# Refining a minibinder against a MobQ family relaxase

Target, a MobQ family relaxase from Alphaproteobacteria (possibly one domain of it): MASFHLAVKTVGRSAGRSATAAAAYRAGVEIADERTGIVHDYTRKQGIEHREIVAPADAPEWARDRSALWNAAEQAETRKNSTVAREYEIALPAELSADERRALTLTFAREISERHGVAVDVAIHAPGRQGDQRNHHAHLLTTTRRIGAEGLGEKSRELDQKTSGEVERWRG

Starting binder, 66 residues: QIREWFESFQEAFANLSEEGPSEEDFELFFTFFEVFFKHFGGFDEEEVRKFFKEARRFFLSKFRKR

A model of the two together, with the target as the first chain:
């Protein structure tokens, strides 16, 4: 039975979490967190089919550098309970090809980026070895601040909300 | 199949709890499905229309007084 999954999560600073860790894990890369001094190294992670950052046309070039983007996003927040990122996780139909998964996911990421003026860090994951082996998942990690020519700016009210949740079919 | 995936989403959406995604999260979910149906044909137009009608009805009922 194919599993459907659609989730929204917030990435805040509470409980020792960070957007640099979240981004490093989703993309399977290394990010040194400049604020904490912790190096998040997930370069041994397997199953990363695609990774790409989408940002508004007037965003600076560094917005598409994953380490620079998420360190800037962490540094822009001053409160210990700030929401630094919002994540959308979507199970993709098993019939899609890699090109189709990329096209669908990137088009969706561009819609988010254009609508809210934010950067969107995309990672497409292959199915795990256990459980849902038929579905790829798309992870879209958005900044909660708009980004333009001068870097990160004001909070997006819509993306800065604390709410989270998921829509999924019961597997039985 | 995409049709099984589509039908399972319709069922999950109909059973969605009152807690969870914000109004904008749902508008983004609608955007995702609009992008999806633009990329993939072969769905009965009436089935797609019914999906968006039901999704919109749920959206209005959830956020009407909130």
């Amino acid at each position: 039975m194919a599993s459907f999954h659609l989730a929204v999560k917030t990435v805040g600073r509470s409980a020792g979490r960070s957007a640099t860790a979240a981004a490093a894990y989703r993309a399977g890369v290394e990010i040194a967190d400049e604020r904490t001094g912790i190096v998040h190294d997930y370069t041994r992670k397997q199953g990363i089919e695609h990774r790409e950052i989408v940002a508004p046309a007037d965003a600076p070039e560094w917005a598409r550098d994953r380490s620079a983007l998420w360190n800037a996003a962490e540094q822009a927040e001053t409160r210990k309970n700030s929401t630094v990122a919002r994540e959308y996780e979507i199970a993709l139909p098993a019939e899609l090809s890699a090109d189709e998964r990329r096209a669908l996911t990137l088009t969706f990421a561009r819609e988010i980026s254009e609508r809210h003026g934010v950067a969107v860090d995309v990672a497409i994951h292959a199915p795990g070895r256990q459980g849902d082996q038929r579905n790829h998942h798309a992870h879209l990690l958005t900044t909660t601040r708009r980004i333009g020519a001068e870097g990160l700016g004001e909070k997006s009210r819509e993306l800065d909300q604390k709410t989270s949740g998921e829509v999924e079919r019961w597997r039985g | 199949q995409i049709r099984e995936w589509f039908e399972s989403f319709q069922e999950a959406f109909a059973n969605l709890s009152e807690e969870g995604p914000s109004e904008e999260d749902f508008e983004l979910f609608f955007t995702f499905f609009e992008v999806f149906f633009k990329h993939f044909g072969g769905f009965d137009e009436e089935e797609v229309r019914k999906f968006f009608k039901e999704a919109r009805r749920f959206f209005l009922s959830k956020f009407r007084k909130r």

The target site combined a hydrophobic surface, formed by strand residues L6, V8, Y88 and I90 and helix residues L104, F108 and I112, with polar neighbors such as R86, R115 and H116. The binder's second helix lay across it, while its first helix reached target F4 and L6.

All structures and binding outcomes here were computed, not measured. Each step made substitutions in the incumbent, the best binder so far, and was compared with it.

## 1. F13Y, F32L, F36L

With F13Y, F32L and F36L, predicted affinity was much lower. Binder F32 had rested against target I90, L92, L104 and F108, and F36 against P93 and L104; F13 had no steady partner. Leucine may have underfilled the space the rings occupied, but the variant had no reliable pose to inspect.

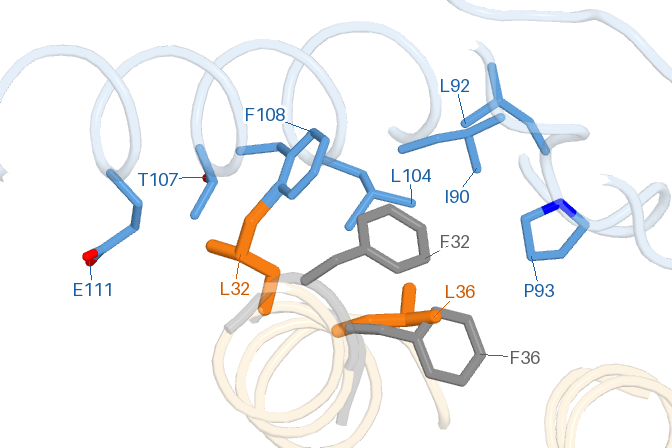
F32L and F36L near target I90, L92, P93, L104 and F108, with old side chains gray, new ones orange and target residues blue. In every panel, a dashed line is a polar contact in that particular model; a bond that most other predictions lack is treated as absent in the text.

## 2. E19Q, T31I, V35I

E19Q, T31I and V35I gave a design predicted to bind much better, and it became the incumbent. In helix 1, E19 had lacked a steady partner, whereas Q19 hydrogen-bonded to the target backbone at L6 and V8 and touched A7. An amide can donate hydrogen bonds as well as accept them, which suits an exposed strand edge.

In helix 2, I31 exchanged threonine's hydrogen bond to target R115 for packing against it, and I35 added target F108 to valine's partners, L104 and T107. The pose also shifted, so no single substitution could be credited.

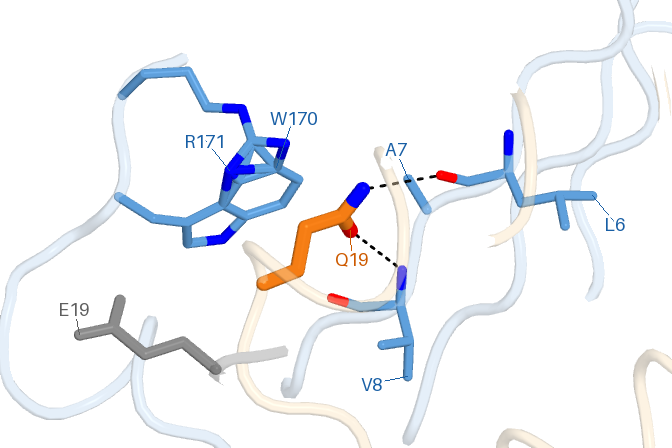
E19Q near target L6, A7 and V8, with the old binder overlaid on the new pose.

## 3. S8G, E11K, E24L

After S8G, E11K and E24L, the modelled interface deteriorated sharply. Binder E24 had formed a salt bridge with target R115 and a hydrogen bond with H116. Leucine stayed against H116 but could supply neither bond. K11 reached target W170 in a shifted pose, while G8 only grazed the target and may have loosened helix 1.

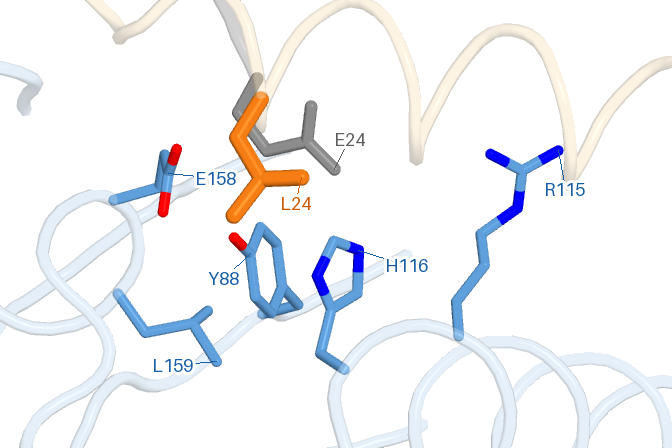
E24L near target R115, H116, E158 and L159.

## 4. E11S, E24F

The pair E11S and E24F was predicted to bind worse. Binder position 11 had no steady contact before or after, making position 24 the likelier cause. The ring lay against target H116, E158 and L159 in a shifted pose, but this packing apparently could not replace glutamate's polar bonds.

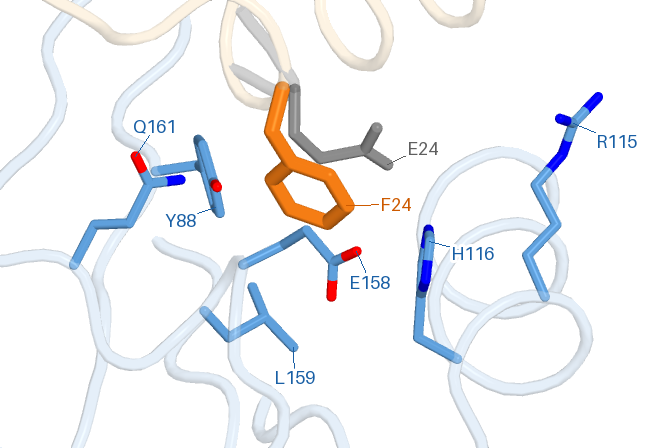
E24F near target R115, H116, E158 and L159.

## 5. A12E, G20S, E24A

Together, A12E, G20S and E24A lowered predicted affinity. Binder A12 had nestled against target F4 and L6; E12 hydrogen-bonded to H5 and the L6 backbone, and loop residue S20 settled against target S164. These gains may have been outweighed at position 24, where alanine kept only the contact with target E158.

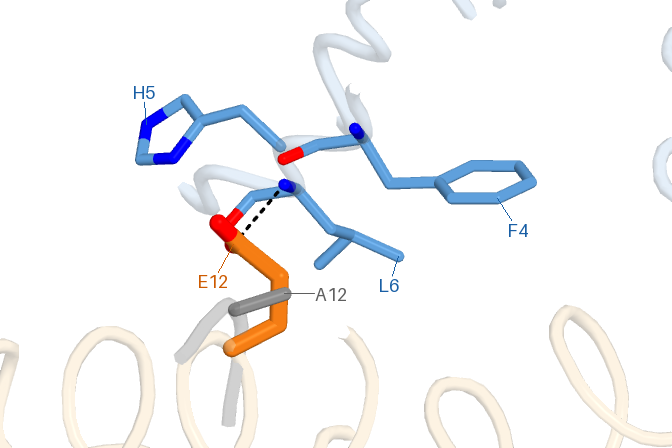
A12E near target F4, H5 and L6.

## 6. S8Q, N15S

S8Q and N15S were predicted to stabilize the complex, and both were carried forward. Binder S8 had only brushed target S3 and F4, while the longer glutamine packed against F4. Position 15 had no steady contact in either form, so the extra reach at position 8 was the more visible explanation, though it was not tested alone.

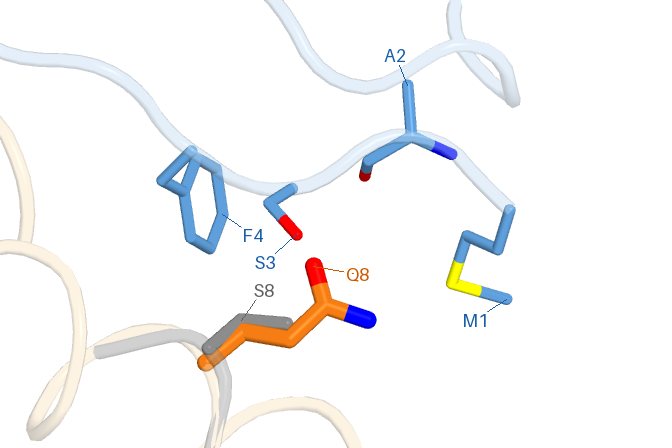
S8Q near target M1, A2, S3 and F4.

## 7. E4D, E27L, I31V

The variant carrying E4D, E27L and I31V was expected to be a weaker binder. Binder E4 and E27 had only grazed target M1 and R115, respectively, and their replacements had no steady partners. Valine, one carbon shorter than isoleucine, kept target E111 but lost R115, suggesting that reach mattered at position 31.

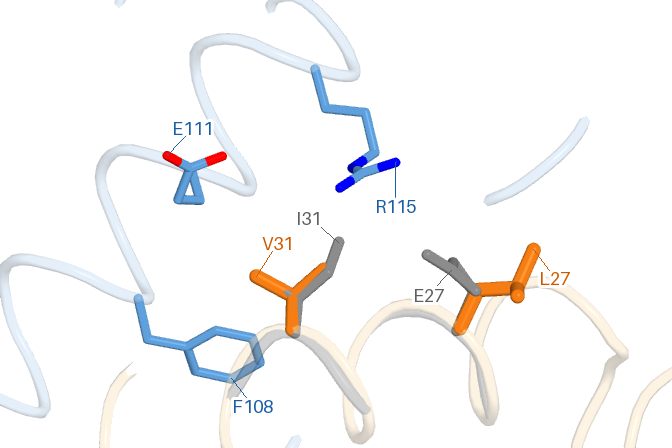
I31V and E27L near target F108, E111 and R115.

## 8. E4M, D25M, F33W

E4M, D25M and F33W left predicted affinity about unchanged, and the incumbent stayed. Binder D25 had formed a salt bridge with target R86 and a hydrogen bond with Y88; methionine lay against L6 instead. W33 kept target F4 and traded L6 for M1, while M4 had no steady partner. In the shifted pose, binder E24 picked up a salt bridge to R86, possibly compensating for the lost aspartate.

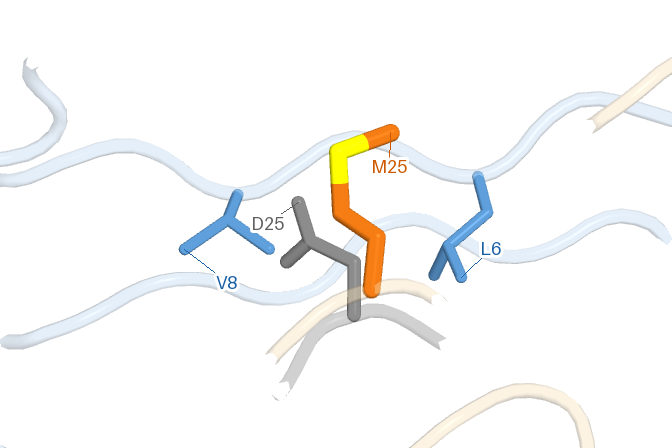
D25M near target L6 and V8, with the old binder overlaid on the new pose.

## 9. E24R, F29M

Combining E24R with F29M was predicted to destabilize the complex severely. Arginine put a positive charge where glutamate had paired with target R115, and methionine removed a ring that had covered target L6, Y88 and I90. Repulsion and poorer packing were both plausible, but no dependable pose emerged to distinguish them.

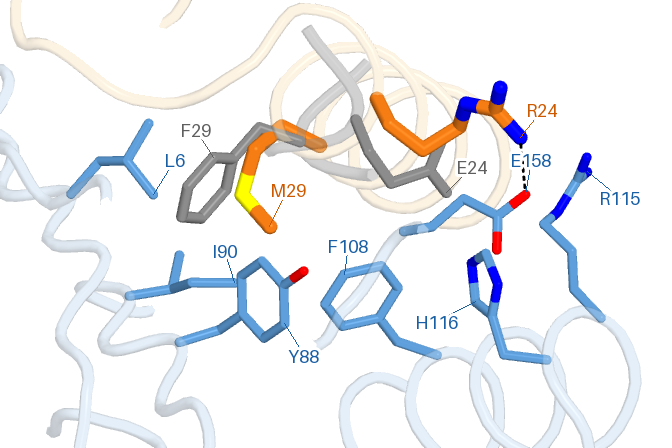
F29M and E24R near target L6, Y88, I90, R115 and H116.

## 10. Q19N, E24S, I31V

For Q19N, E24S and I31V, predicted affinity fell a long way. Asparagine kept the amide but seemed too short for the target's strand: the bonds to L6 and V8 disappeared. Binder S24 hydrogen-bonded to the backbone of target E158 in place of R115 and H116, and V31 again lost R115. The pose shifted, with binder A12, F13 and L16 all leaving target L6.

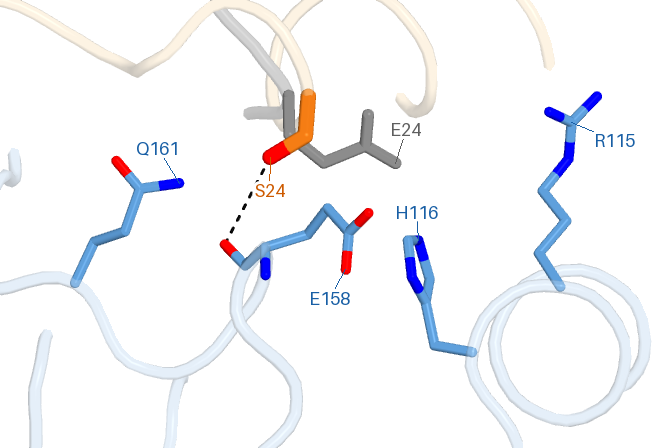
E24S near target R115, H116, E158 and Q161.

## 11. F29W, F32W

With F29W and F32W, the design was predicted to bind worse. Binder W32 kept phenylalanine's partners, but W29 left target Y88 and I90 for A7, V8 and V167, retaining L6. Helix 1 lost its earlier contacts with L6 as the pose shifted, although binder F9 moved in. The larger rings may have been too bulky for the original fit.

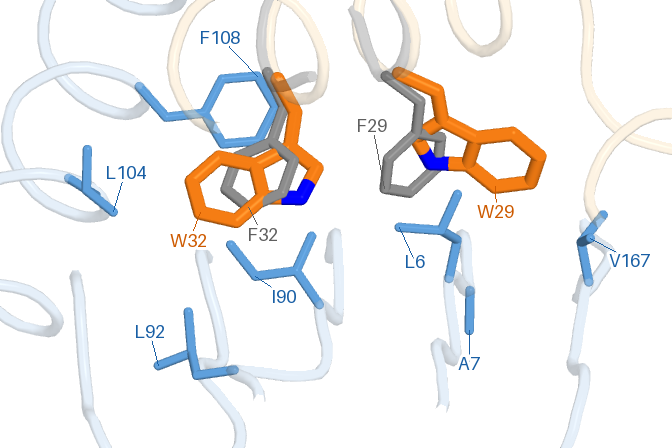
F32W and F29W near target L6, I90, L92, L104 and F108.

## 12. L28I, F36Y, G41R

The modelled interface improved with L28I, F36Y and G41R, making this the incumbent. Binder I28 kept leucine's partners, target Y88, F108 and I112. Y36 gave up target F4 and L96 but held P93 and L104 and added a hydrogen bond to E95, which R41 also brushed where glycine had made no steady contact. A ring with a polar tip plausibly suited this boundary between hydrophobic and acidic surface, though its contribution was not isolated.

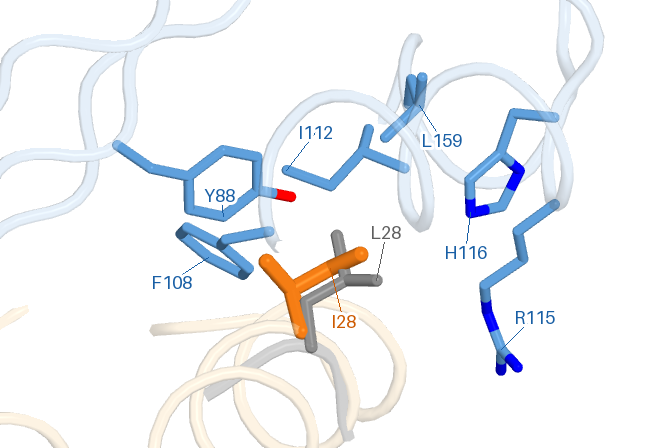
L28I near target Y88, F108 and I112.

## 13. A12G, F30L, E34R

A12G, F30L and E34R resulted in lower predicted affinity. Binder positions 30 and 34 had no steady target contacts before or after. Without alanine's methyl group, G12 only skimmed target F4 and L6, and binder Q19 lost its bond to the L6 backbone. Glycine may have cost both packing and helix stability.

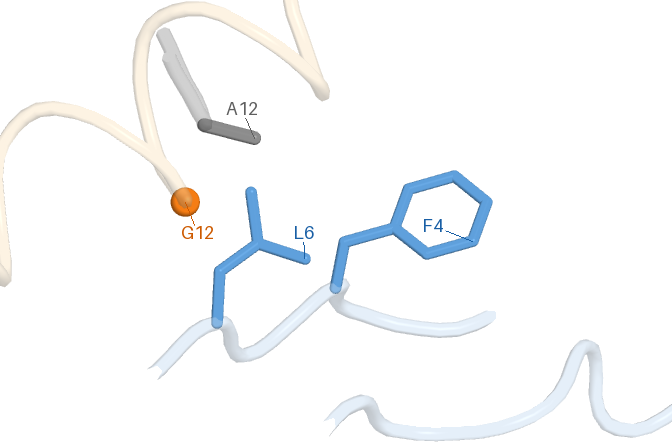
A12G near target F4 and L6.

## 14. E24Y, F33L, I35A

Introducing E24Y, F33L and I35A produced what was expected to be a much weaker binder. Y24 lost the bonds to target R115 and H116, L33 kept target F4 but lost L6 and I90, and A35 scarcely reached target L104 and T107. Binder E27 took up a salt bridge with R115, apparently too little to offset these losses along helix 2.

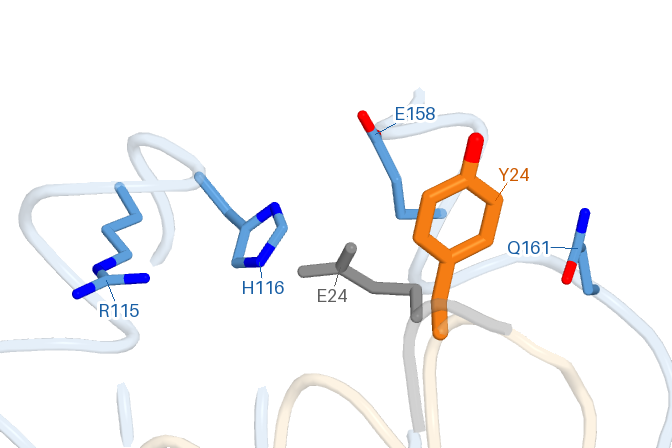
E24Y near target R115, H116, E158 and Q161.

## 15. F13E, Q19V, F40A

F13E, Q19V and F40A were predicted to destabilize the complex greatly. Binder position 13 left target L6 for E168 and W170. Valine, whose side chain cannot hydrogen-bond, abandoned the target's strand for T163. Binder F40 had covered target L96, E100, A103 and L104, whereas alanine only grazed L96. Contacts had thus been lost on both helices, and new backbone bonds from helix 1 did not appear to make up for them.

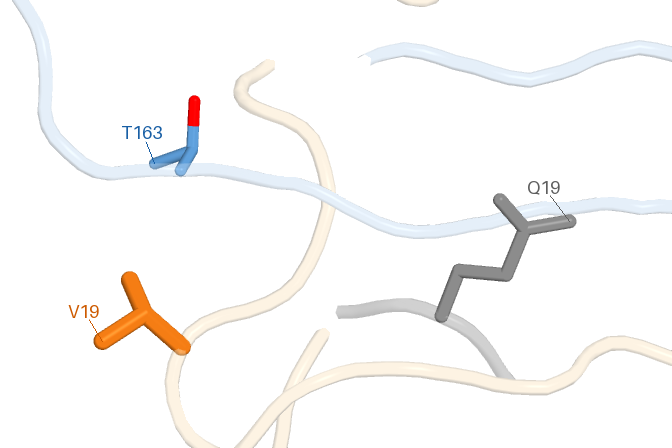
Q19V near target T163, with the old binder overlaid on the new pose.

## 16. Q8N, E27Y, F29M

After Q8N, E27Y and F29M, predicted affinity was far lower. Binder N8 touched target M1, as Q8 did in this incumbent, and Y27 gained hydrogen bonds to target R115 and H116. However, M29 kept L6 and gained F4 while losing target A7, Y88 and I90. The pose shifted and binder A12 and L16 left L6, suggesting that the ring at position 29 had helped seat the binder.

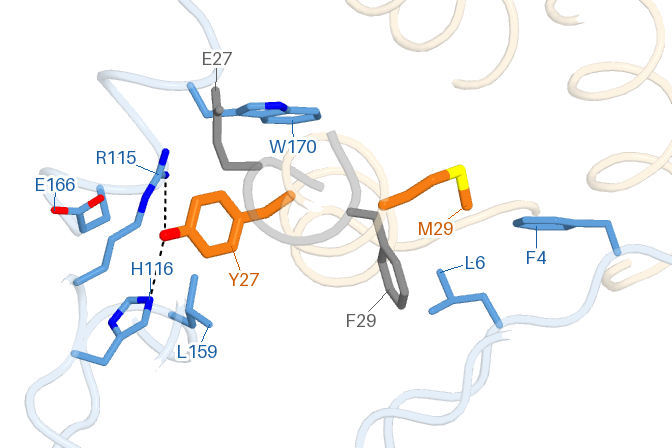
F29M and E27Y near target F4, L6, R115 and H116.

## 17. E24K, E27S

The design with E24K and E27S was predicted to bind much worse. Lysine touched only target E158, forming no salt bridge with it, and S27 lost glutamate's slight contact with target R115. Removing both acids and adding a positive charge probably made this face of helix 2 a poor match for that arginine.

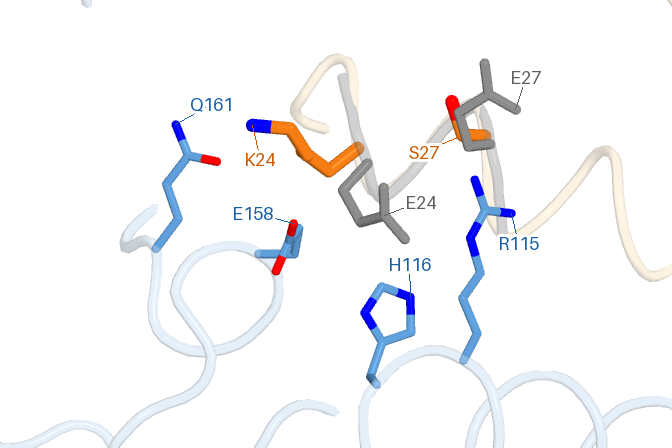
E24K and E27S near target R115, H116 and E158.

## 18. L16E, F32L, Y36E

With L16E, F32L and Y36E, the modelled interface deteriorated drastically. Binder L16 had lain against target L6, F32 against the central hydrophobic patch, and Y36 against P93 and L104 while bonding to E95. No trustworthy pose was obtained, but charges on hydrophobic surface, an acid near E95 and a smaller residue at 32 were all plausible liabilities.

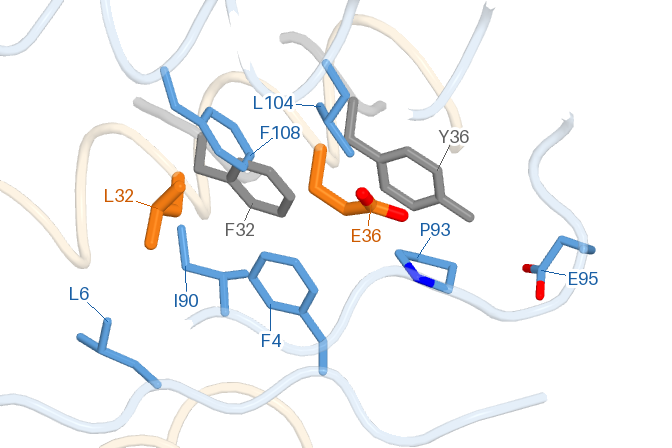
F32L and Y36E near target I90, P93, E95, L104 and F108.

## 19. F29S, F33D, F40L

F29S, F33D and F40L brought a steep drop in predicted affinity. Binder F29 and F33 had jointly covered target F4, L6, A7, Y88 and I90. In a shifted pose, S29 touched only target V167 and D33 had no steady partner. L40 kept most of phenylalanine's contacts, losing target A103, so the two polar replacements were the likelier cause.

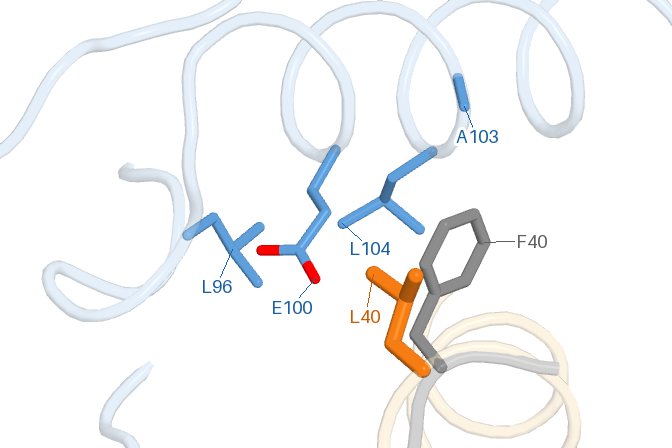
F40L near target L96, E100, A103 and L104.

## What the target wants from a binder

The best design came from step 12 and was predicted to bind much better than the start, with a confidently modelled interface. It carried S8Q, N15S, E19Q, L28I, T31I, V35I, F36Y and G41R.

Final binder: QIREWFEQFQEAFASLSEQGPSEEDFEIFFIFFEIYFKHFRGFDEEEVRKFFKEARRFFLSKFRKR

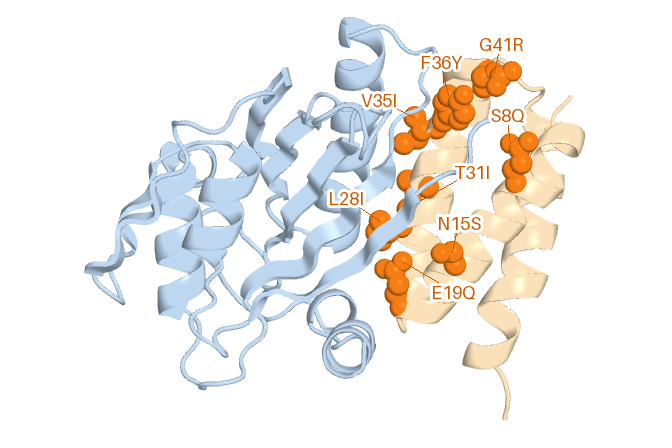
The whole final complex, with the target pale blue, the binder pale orange and side chains that differ from the start as orange spheres.

The predictions favored a hydrophobic face on binder helix 2: phenylalanine at 29, 32 and 40, an aromatic ring at 33, and isoleucine at 28, 31 and 35. This face covered the target's strands around L6, Y88 and I90 and its helix around L104 and F108. On helix 1, the favored design placed A12, F13 and L16 against target L6, with W5 and Q8 near the target's N-terminus.

Polar groups were favored at specific spots: glutamate at binder position 24 for target R115 and H116, glutamine at 19 for the backbone of L6 and V8, and tyrosine at 36 for E95. Binder D25 paired with target R86 but appeared replaceable in one combination.

Every variant that replaced E24, Q19, F29 or F32 was predicted to bind worse, although each included other substitutions. The predictions therefore argued against removing or reversing the charge at 24, shortening the side chain at 19, resizing the rings at 29 and 32, placing glycine at 8 or 12, or putting small or charged residues in the hydrophobic face.